# Fitting a nanobody to a bacterial ankyrin repeat protein

A surface that mixes greasy and charged side chains sets a binder two tasks: to shield the hydrophobic groups from water, and to leave each nearby charge either solvated or paired. The site on this target, a bacterial ankyrin repeat domain-containing protein, posed that problem across a stretch of helices and loops. The binder was a nanobody (VHH) of 113 residues. All structures and outcomes came from computation, not from experiment.

Target sequence: MRKVEMDVYRLHDSILNHWNVTANRLLEQGVDRNARYEDETTPVMWAARAQNVEMVRRLIELGADLQAEDSFGLVAFDHAAIAGEFRMGAYTAASVEIMKLLEENGGHRQ

Starting nanobody: EVQLVESGGGVVQPGGSLRLSCVASRITVDTDLYAWYRQTPGNQRDWLATILSAYKSKYADSVKGRFTVSRDNAKNTVYLQMNSLRPEDTALYYCRDFFNPYWGQGTLVTVSS

Modelled complex:
């Protein structure tokens, strides 16, 4: 497996597991903040799906593309909404905060 | 292991309508994100529409207002209702389950006079 592909995997995996020190180190080492992973997903989509508020804030600070669409036409805002609704039949506090952050920074698309 | 089977394609005149079906062949899917795509020769598959829940769906701009996704959970079937068809809608149409990375054979839609 190529180093670039492995680093993209590690970034997404770290975000999923809330290993935010590791995720930030990978970003500092130059891993693309907009890297496409499975189904054209980006790091901020994975942070939203994982309800990882800290990494959503960090990726916004780094200028991540909040309007990128995955293979299902979904943006990071949609991933936050699905994560909250899918788990509990209502939005979680983390999903509400993430949707607010994304909306405030131009990441919501209707 | 899990496959979705598309059907309902055919030949139709411009301005006509077709309803495509997508049936899960081997597994009941109780979480409910499905999408439709189409592909012409030599091009990538284009996303058309996603159904997220019984009351929420998203559409590509090229089909908004003409195409409608819906589902019948009792039949494990997702539909794409295509109205006001145009020659540029001629393509091989695919459905996909969000949680499984399988592509079916597709169903061919031909719009010609």
């Amino acid at each position: 497996m190529r180093k670039v592909e492995m680093d993209v995997y590690r970034l997404h995996d770290s975000i999923l597991n809330h290993w935010n020190v590791t995720a930030n180190r990978l970003l500092e080492q130059g891993v693309d903040r907009n890297a496409r992973y499975e189904d054209e997903t980006t790091p901020v989509m994975w942070a939203a799906r994982a309800q990882n508020v800290e990494m959503v804030r960090r990726l916004i600070e780094l200028g991540a593309d909040l309007q990128a669409e995955d293979s299902f036409g979904l943006v990071a805002f949609d991933h936050a909404a699905i994560a909250g609704e899918f788990r509990m039949g209502a939005y979680t506090a983390a999903s509400v905060e993430i949707m607010k952050l994304l909306e405030e920074n131009g990441g919501h698309r209707q | 292991e899990v496959q979705l089977v598309e059907s309902g394609g055919g030949v139709v005149q411009p301005g006509g309508s077709l309803r495509l079906s997508c049936v899960a062949s081997r597994i009941t899917v109780d979480t409910d994100l499905y999408a439709w795509y189409r592909q012409t020769p030599g091009n990538q598959r284009d996303w058309l529409a996603t159904i997220l829940s019984a009351y929420k769906s998203k559409y590509a701009d090229s089909v908004k207002g003409r195409f409608t996704v819906s589902r019948d959970n009792a039949k494990n079937t997702v539909y794409l209702q295509m109205n006001s068809l145009r020659p540029e809608d001629t393509a091989l149409y695919y459905c996909r389950d969000f949680f499984n990375p399988y592509w079916g054979q597709g169903t061919l839609v031909t719009v010609s006079s």

Residues were numbered sequentially along each chain, not by an antibody scheme, and belong to the nanobody unless assigned to the target. Each candidate was made from the parent, meaning the best design up to that point. The first parent, the starting nanobody, could not be placed reliably on the target.

## The three CDR loops

L33Y/Y55L/F98L gave a worse predicted binder. The changes enlarged a CDR1 side chain and replaced aromatic rings in CDR2 and CDR3 with leucine. Neither parent nor candidate had a dependable pose, so contacts could not explain the decline.

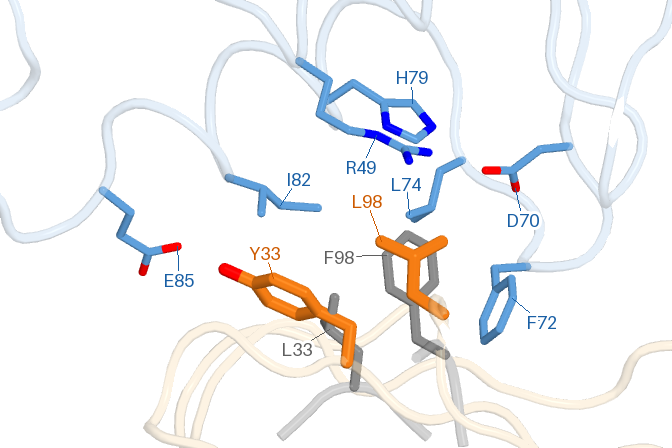
F98L and L33Y are shown with old side chains gray, new ones orange, and target residues, including Phe72, Leu74 and Ile82, blue. Only one of the repeated predictions is pictured each time, with dashes for its possible hydrogen bonds; only those that persist from model to model count as bonds in the text.

The modelled interaction between the target and the L33I/S57K candidate benefited, and this became the parent. A well-defined complex emerged, with Ile33 of CDR1 resting against target Ile82, while Lys57 in CDR2 found no lasting partner. The β-branched isoleucine may have fitted that aliphatic spot better than leucine, but neither change was tested alone.

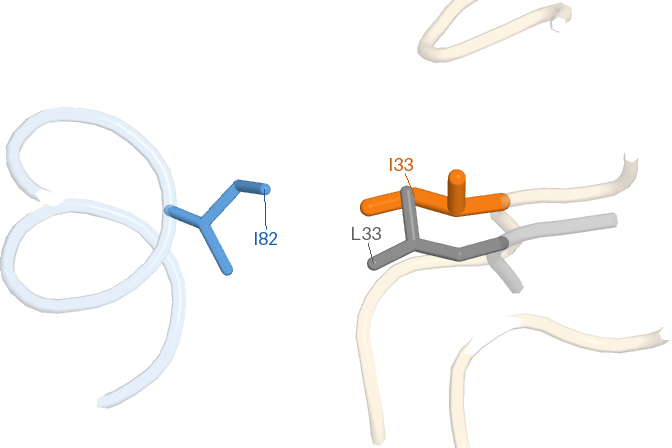
L33I is shown beside target Ile82.

Swapped into the parent, D30Y/T31P was predicted to impair binding severely. In CDR1, Asp30 had grazed target Phe86 and Thr31 had leaned on it, whereas the candidate had no reliable placement. Proline's restricted backbone or tyrosine's bulk may have distorted the loop.

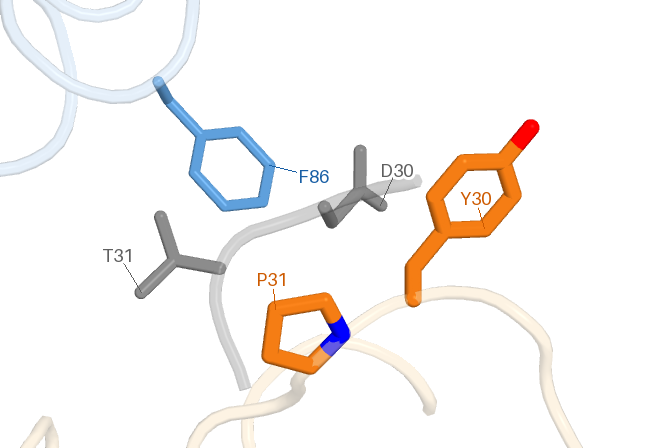
D30Y/T31P is overlaid on the parent's pose near target Phe86.

## Around target Phe72 and Leu74

R96K/F98E left the nanobody's computed hold on the target far looser, with no trustworthy pose. In CDR3, Arg96 had formed a salt bridge with target Asp39 and lain against target Phe72, while Phe98 had nestled among target Phe72, Leu74, His79 and Ile82. Lysine kept the charge but lacked arginine's flat guanidinium group, and glutamate was probably costly to bury in so hydrophobic a patch.

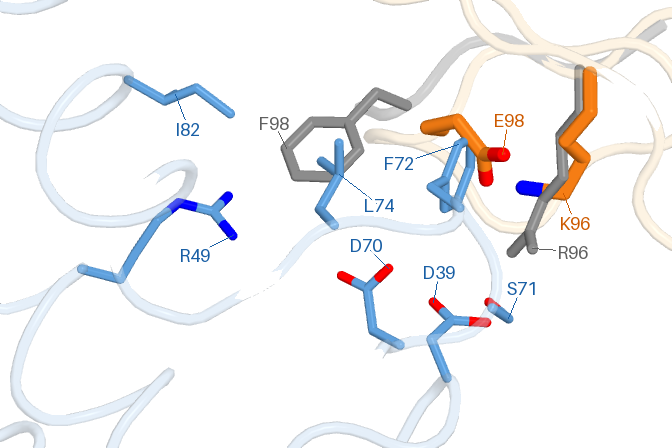
R96K/F98E is superimposed on the parent's pose, with target Asp39, Phe72, Leu74 and Ile82.

L52F/D97Q made a much worse binder in the prediction. Leu52 in CDR2 had rested on target Leu74, and Asp97 in CDR3 had only brushed target Phe72. The candidate could not be placed with confidence, perhaps because the ring crowded the interface or because the aspartate had helped shape CDR3.

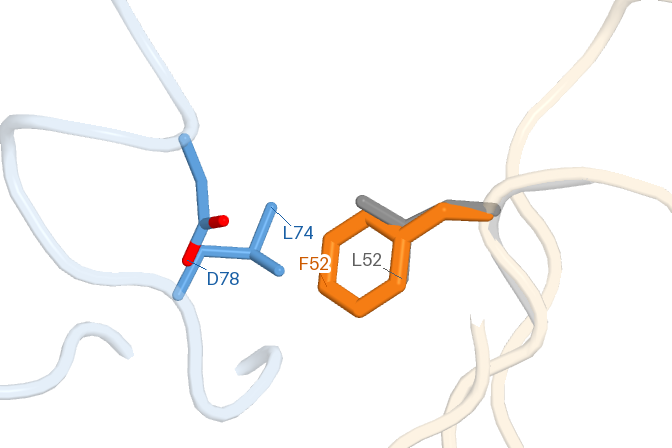
L52F is laid onto the parent's pose beside target Leu74 and Asp78.

The predicted interaction with the I33V/T50V/R96Y candidate suffered greatly, and its pose became uncertain. Valine shortened the side chain that had reached target Ile82. In CDR2, replacing Thr50 removed the hydroxyl from a residue hydrogen-bonded to the backbone of target Phe72. Tyrosine could not reproduce the salt bridge from Arg96 to target Asp39. Any of these losses might have mattered.

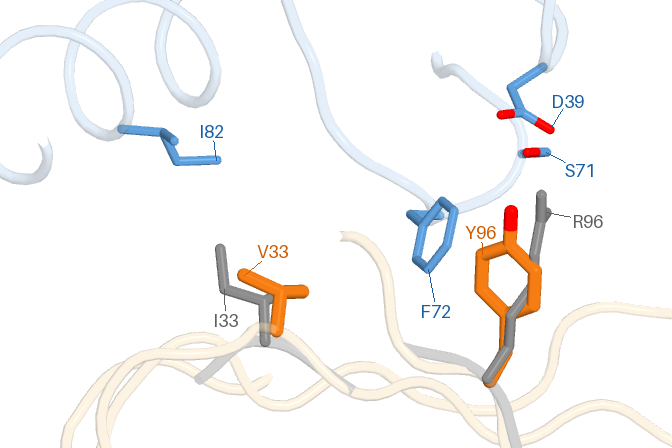
R96Y and I33V are overlaid on the parent's pose, with target Asp39, Ser71, Phe72 and Ile82.

Introduced into the parent, D30T/L52Y/R96Q sharply impaired modelled binding and left no dependable pose. Asp30 had been marginal at target Phe86, so the likelier causes were the bulky ring replacing Leu52 at target Leu74 and the loss of a positive partner for target Asp39.

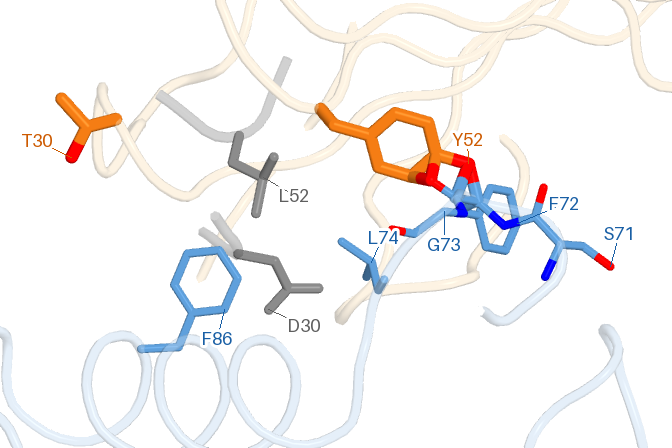
L52Y and D30T are shown with target Phe72, Leu74 and Phe86 among the surrounding residues.

## Around target Ile82 and Phe86

T31I/F99L left the expected grip far looser than the parent's. Thr31 in CDR1 and Phe99 in CDR3 had both touched target Phe86, but the candidate had no settled placement. Both replacements were hydrophobic and plausible neighbors for a ring, so the contacts did not readily explain the loss.

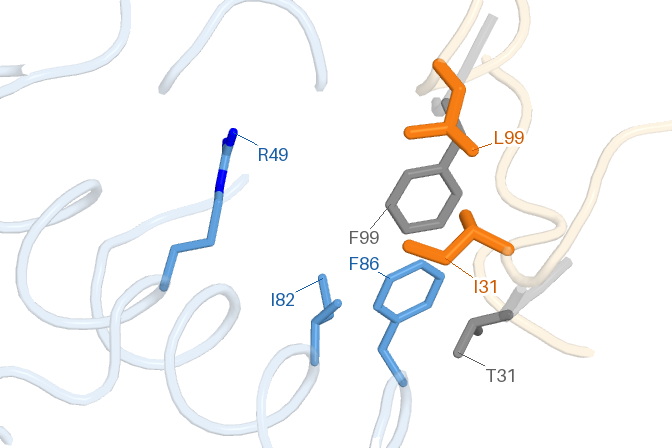
T31I/F99L is shown with target Arg49, Ile82 and Phe86.

L52I/F98K/F99L yielded a worse computed binder, though it retained a defined pose. Ile52 kept the contact with target Leu74 and added target Ile82, while Leu99 lost touch with target Phe86. Of the patch that Phe98 had covered, Lys98 held only target Phe72, and its charge sat near target Arg49. Lost packing and electrostatic repulsion probably both contributed.

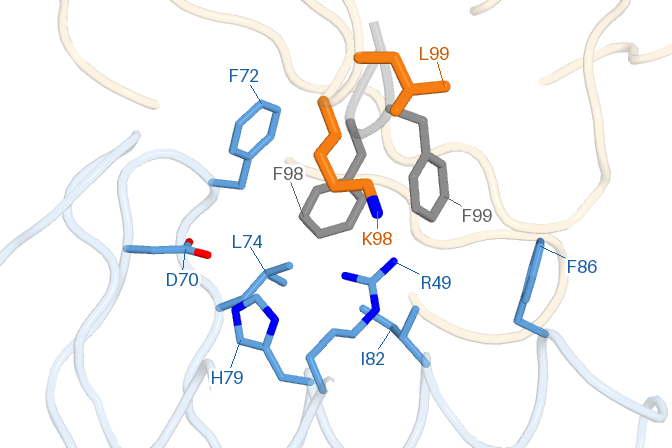
F98K and F99L are shown amid target Arg49, Phe72, Leu74, His79, Ile82 and Phe86.

The interaction between the target and the F99D/P101S candidate was predicted to benefit, and both CDR3 changes were carried forward. Positions 99 and 31 lost their contacts with target Phe86, and position 101 had no stable partner before or after. The contacts therefore did not explain the gain, although they showed that a ring at 99 was dispensable.

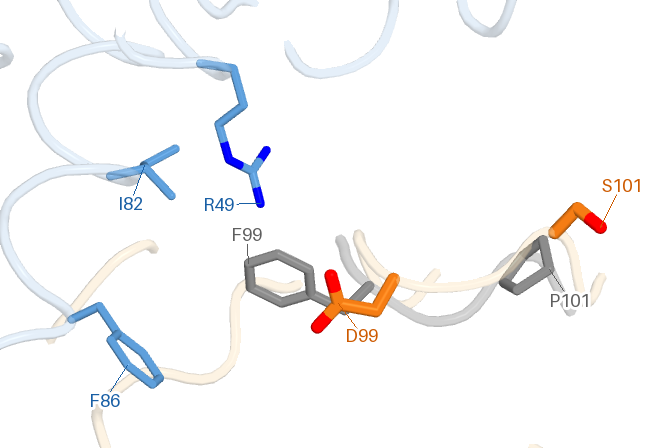
F99D/P101S is shown with target Arg49, Ile82 and Phe86.

## CDR2 and target Asp78

Placed in the parent, T50S/K58Y greatly impaired predicted binding, and the pose was no longer reliable. Lys58 had paired with target Asp78, hydrogen-bonded to the backbone of target Gly73 and touched target Gln110. Tyrosine removed that positive charge, a likely cost. Serine kept a hydroxyl but may have presented it to the backbone of target Phe72 less firmly than Thr50 had.

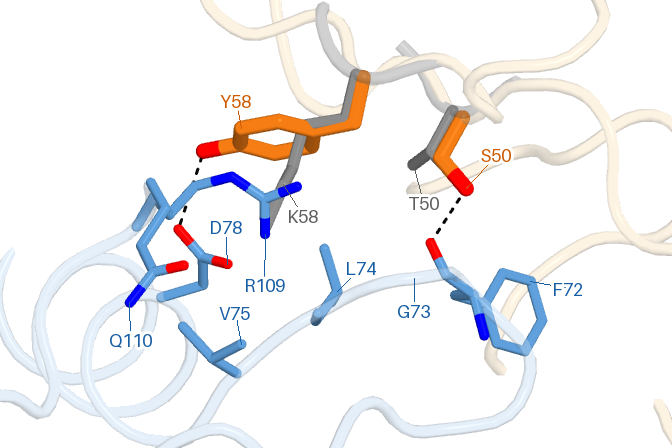
T50S/K58Y is shown with target Phe72, Gly73, Asp78 and Gln110.

V29F/Y34I/K56Y left the modelled hold tighter, and the candidate became the parent. Lys56 had formed a salt bridge with target Asp78. Tyr56 hydrogen-bonded to that residue instead and lay against both it and target Phe86, while Phe98 regained a contact with target Ile82. Positions 29 and 34 in CDR1 had no steady partners in either design. Tyrosine's combination of ring and hydroxyl plausibly suited this mixed surface, though its contribution was not isolated.

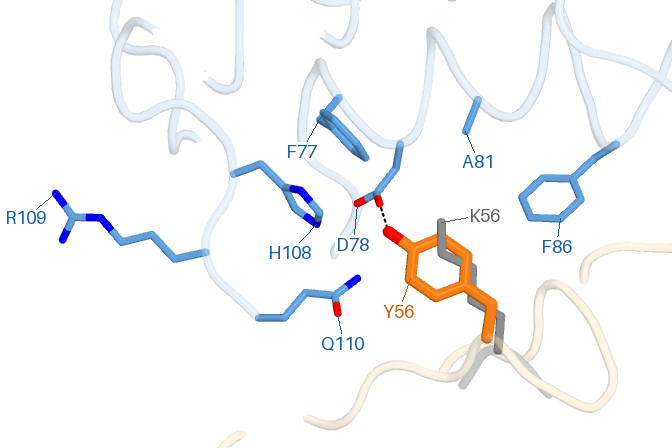
K56Y is shown among target residues including Asp78, Ala81, Phe86 and Arg109.

T31R/Y55D/K58R produced a better predicted binder, which took over as parent. Arg58 preserved lysine's links to target Asp78 and the backbone of target Gly73, and added a salt bridge with target Glu69. Arg31 skimmed target Glu85 and Phe86, and position 55 stayed unengaged. Nearby, Ser53 met target Phe86 and Leu52 left target Leu74. The broad guanidinium's ability to span neighboring acids was a likely, but unproven, source of the gain.

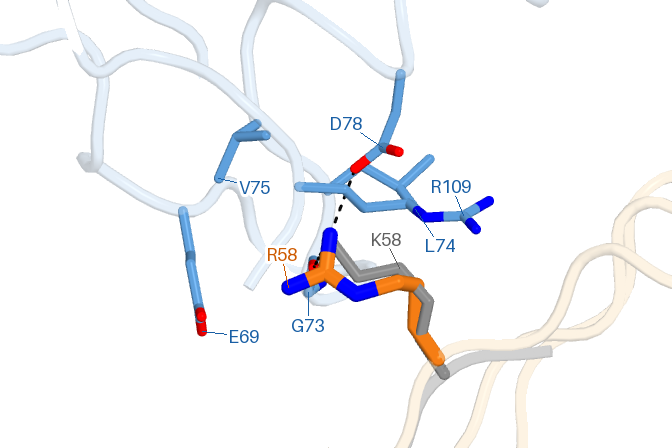
K58R is shown with target Glu69, Gly73 and Asp78 and their neighbors.

## CDR1 and the neighboring loops

The computed interaction with the T28D/D32A candidate was essentially unaffected, so the parent stayed. Neither CDR1 position engaged the target before or after, and a new contact between Arg58 and target Gln110 brought no evident advantage.

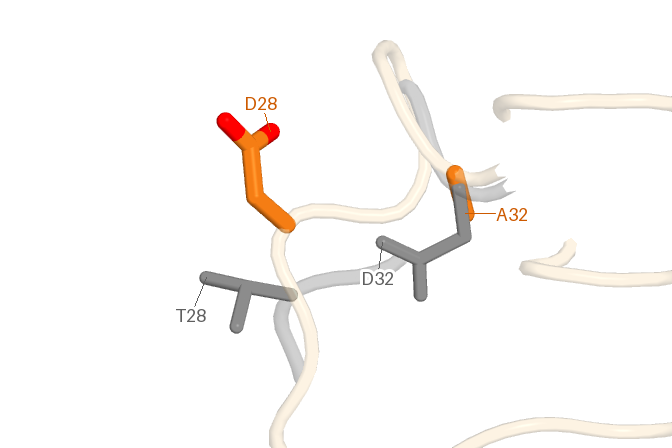
T28D/D32A is shown with the parent laid onto the candidate's pose and no target residue near enough to draw.

Swapped into the parent, A35V/R58F/D99T was expected to impair binding badly, and no credible pose remained. Ala35 in CDR1 had sat against target Phe72, where valine may have been too large. Phenylalanine could replace none of the polar bonds from Arg58 to target Glu69, Gly73 and Asp78. Threonine also removed the charge of Asp99, which in this parent formed a salt bridge with target Arg87.

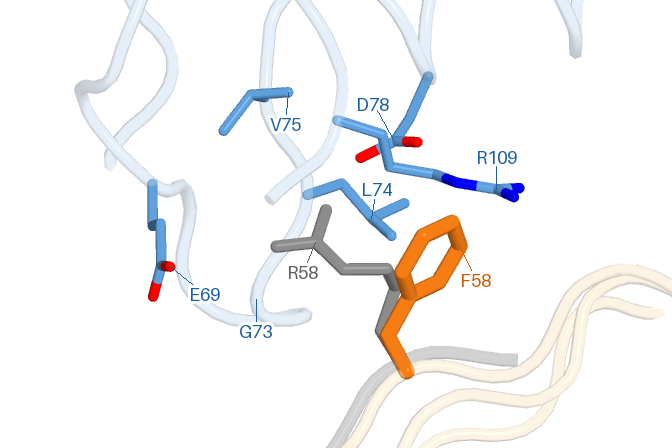
R58F is overlaid on the parent's pose near target Glu69, Gly73 and Asp78.

D32A/A54E/N100Y left the predicted hold about as it was, and was not kept. The changed positions, one in each CDR, lacked persistent target contacts in both designs. Asp55 gained a backbone hydrogen bond to target Arg109 and Arg58 reached target Gln110, a reminder that extra contacts need not improve a design.

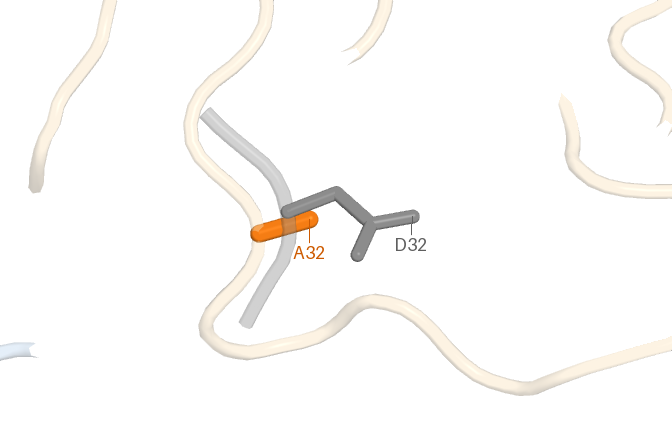
D32A is shown with no target residue close enough to draw.

T28D/D30E brought no appreciable change in modelled binding, and the parent was retained. Neither CDR1 position held the target before or after. Arg58 lost its bonds to target Glu69 and Gly73 without evident cost, which argued against resting too much on either bond alone.

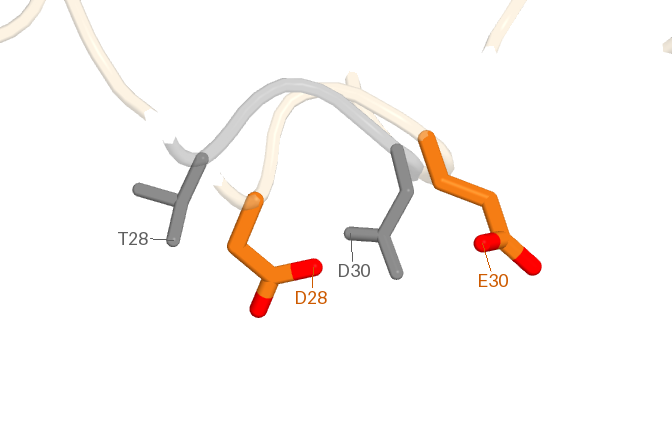
T28D/D30E is shown without target residues, as none lay within drawing range.

## The whole interface

The best design overall combined L33I, S57K, F99D, P101S, V29F, Y34I, K56Y, T31R, Y55D and K58R. It had a confidently modelled interface and was predicted to bind far better than the starting nanobody.

Final sequence: EVQLVESGGGVVQPGGSLRLSCVASRITFDRDIIAWYRQTPGNQRDWLATILSADYKRYADSVKGRFTVSRDNAKNTVYLQMNSLRPEDTALYYCRDFDNSYWGQGTLVTVSS

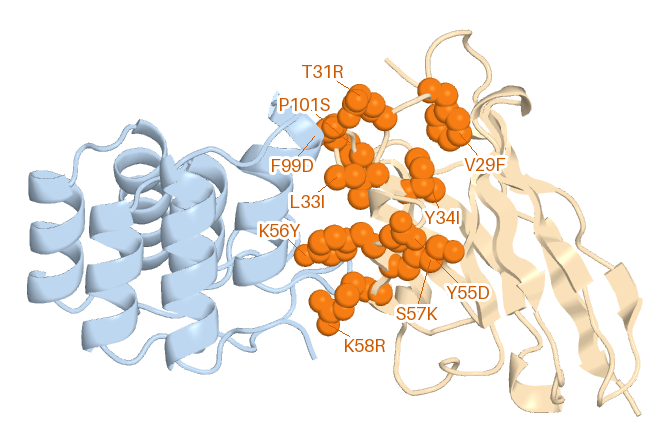
The whole final complex is shown with the target pale blue, the nanobody pale orange and the side chains that differ from the start as orange spheres.

Because changes always came in groups, the preferences at single positions remained inferences. The predictions favored close, mostly hydrophobic cover for target Phe72, Leu74, Ile82 and Phe86: an aromatic Phe98 at the center, aliphatic Ile33 and Leu52 beside it, and small residues at Ala35 and Ser53. Hydrogen bonds to the target's loop backbone accompanied that cover, from Thr50 and framework Trp47 to target Phe72, and from framework Tyr37 to target Ser71.

Around this core, the predictions favored complementary charges: Arg96 for target Asp39, Arg58 for target Glu69 and Asp78, and Asp99 for target Arg87. At position 56 they favored tyrosine, able both to bond with target Asp78 and to lie against target Ala81, Phe86 and Arg109.

The changes tried at 28, 32, 54 and 100 offered little. The predictions favored avoiding a charge at 98, an aromatic ring at 52 or 58, and replacement of Arg96 or Thr50, since every candidate carrying one of these fared worse than its parent.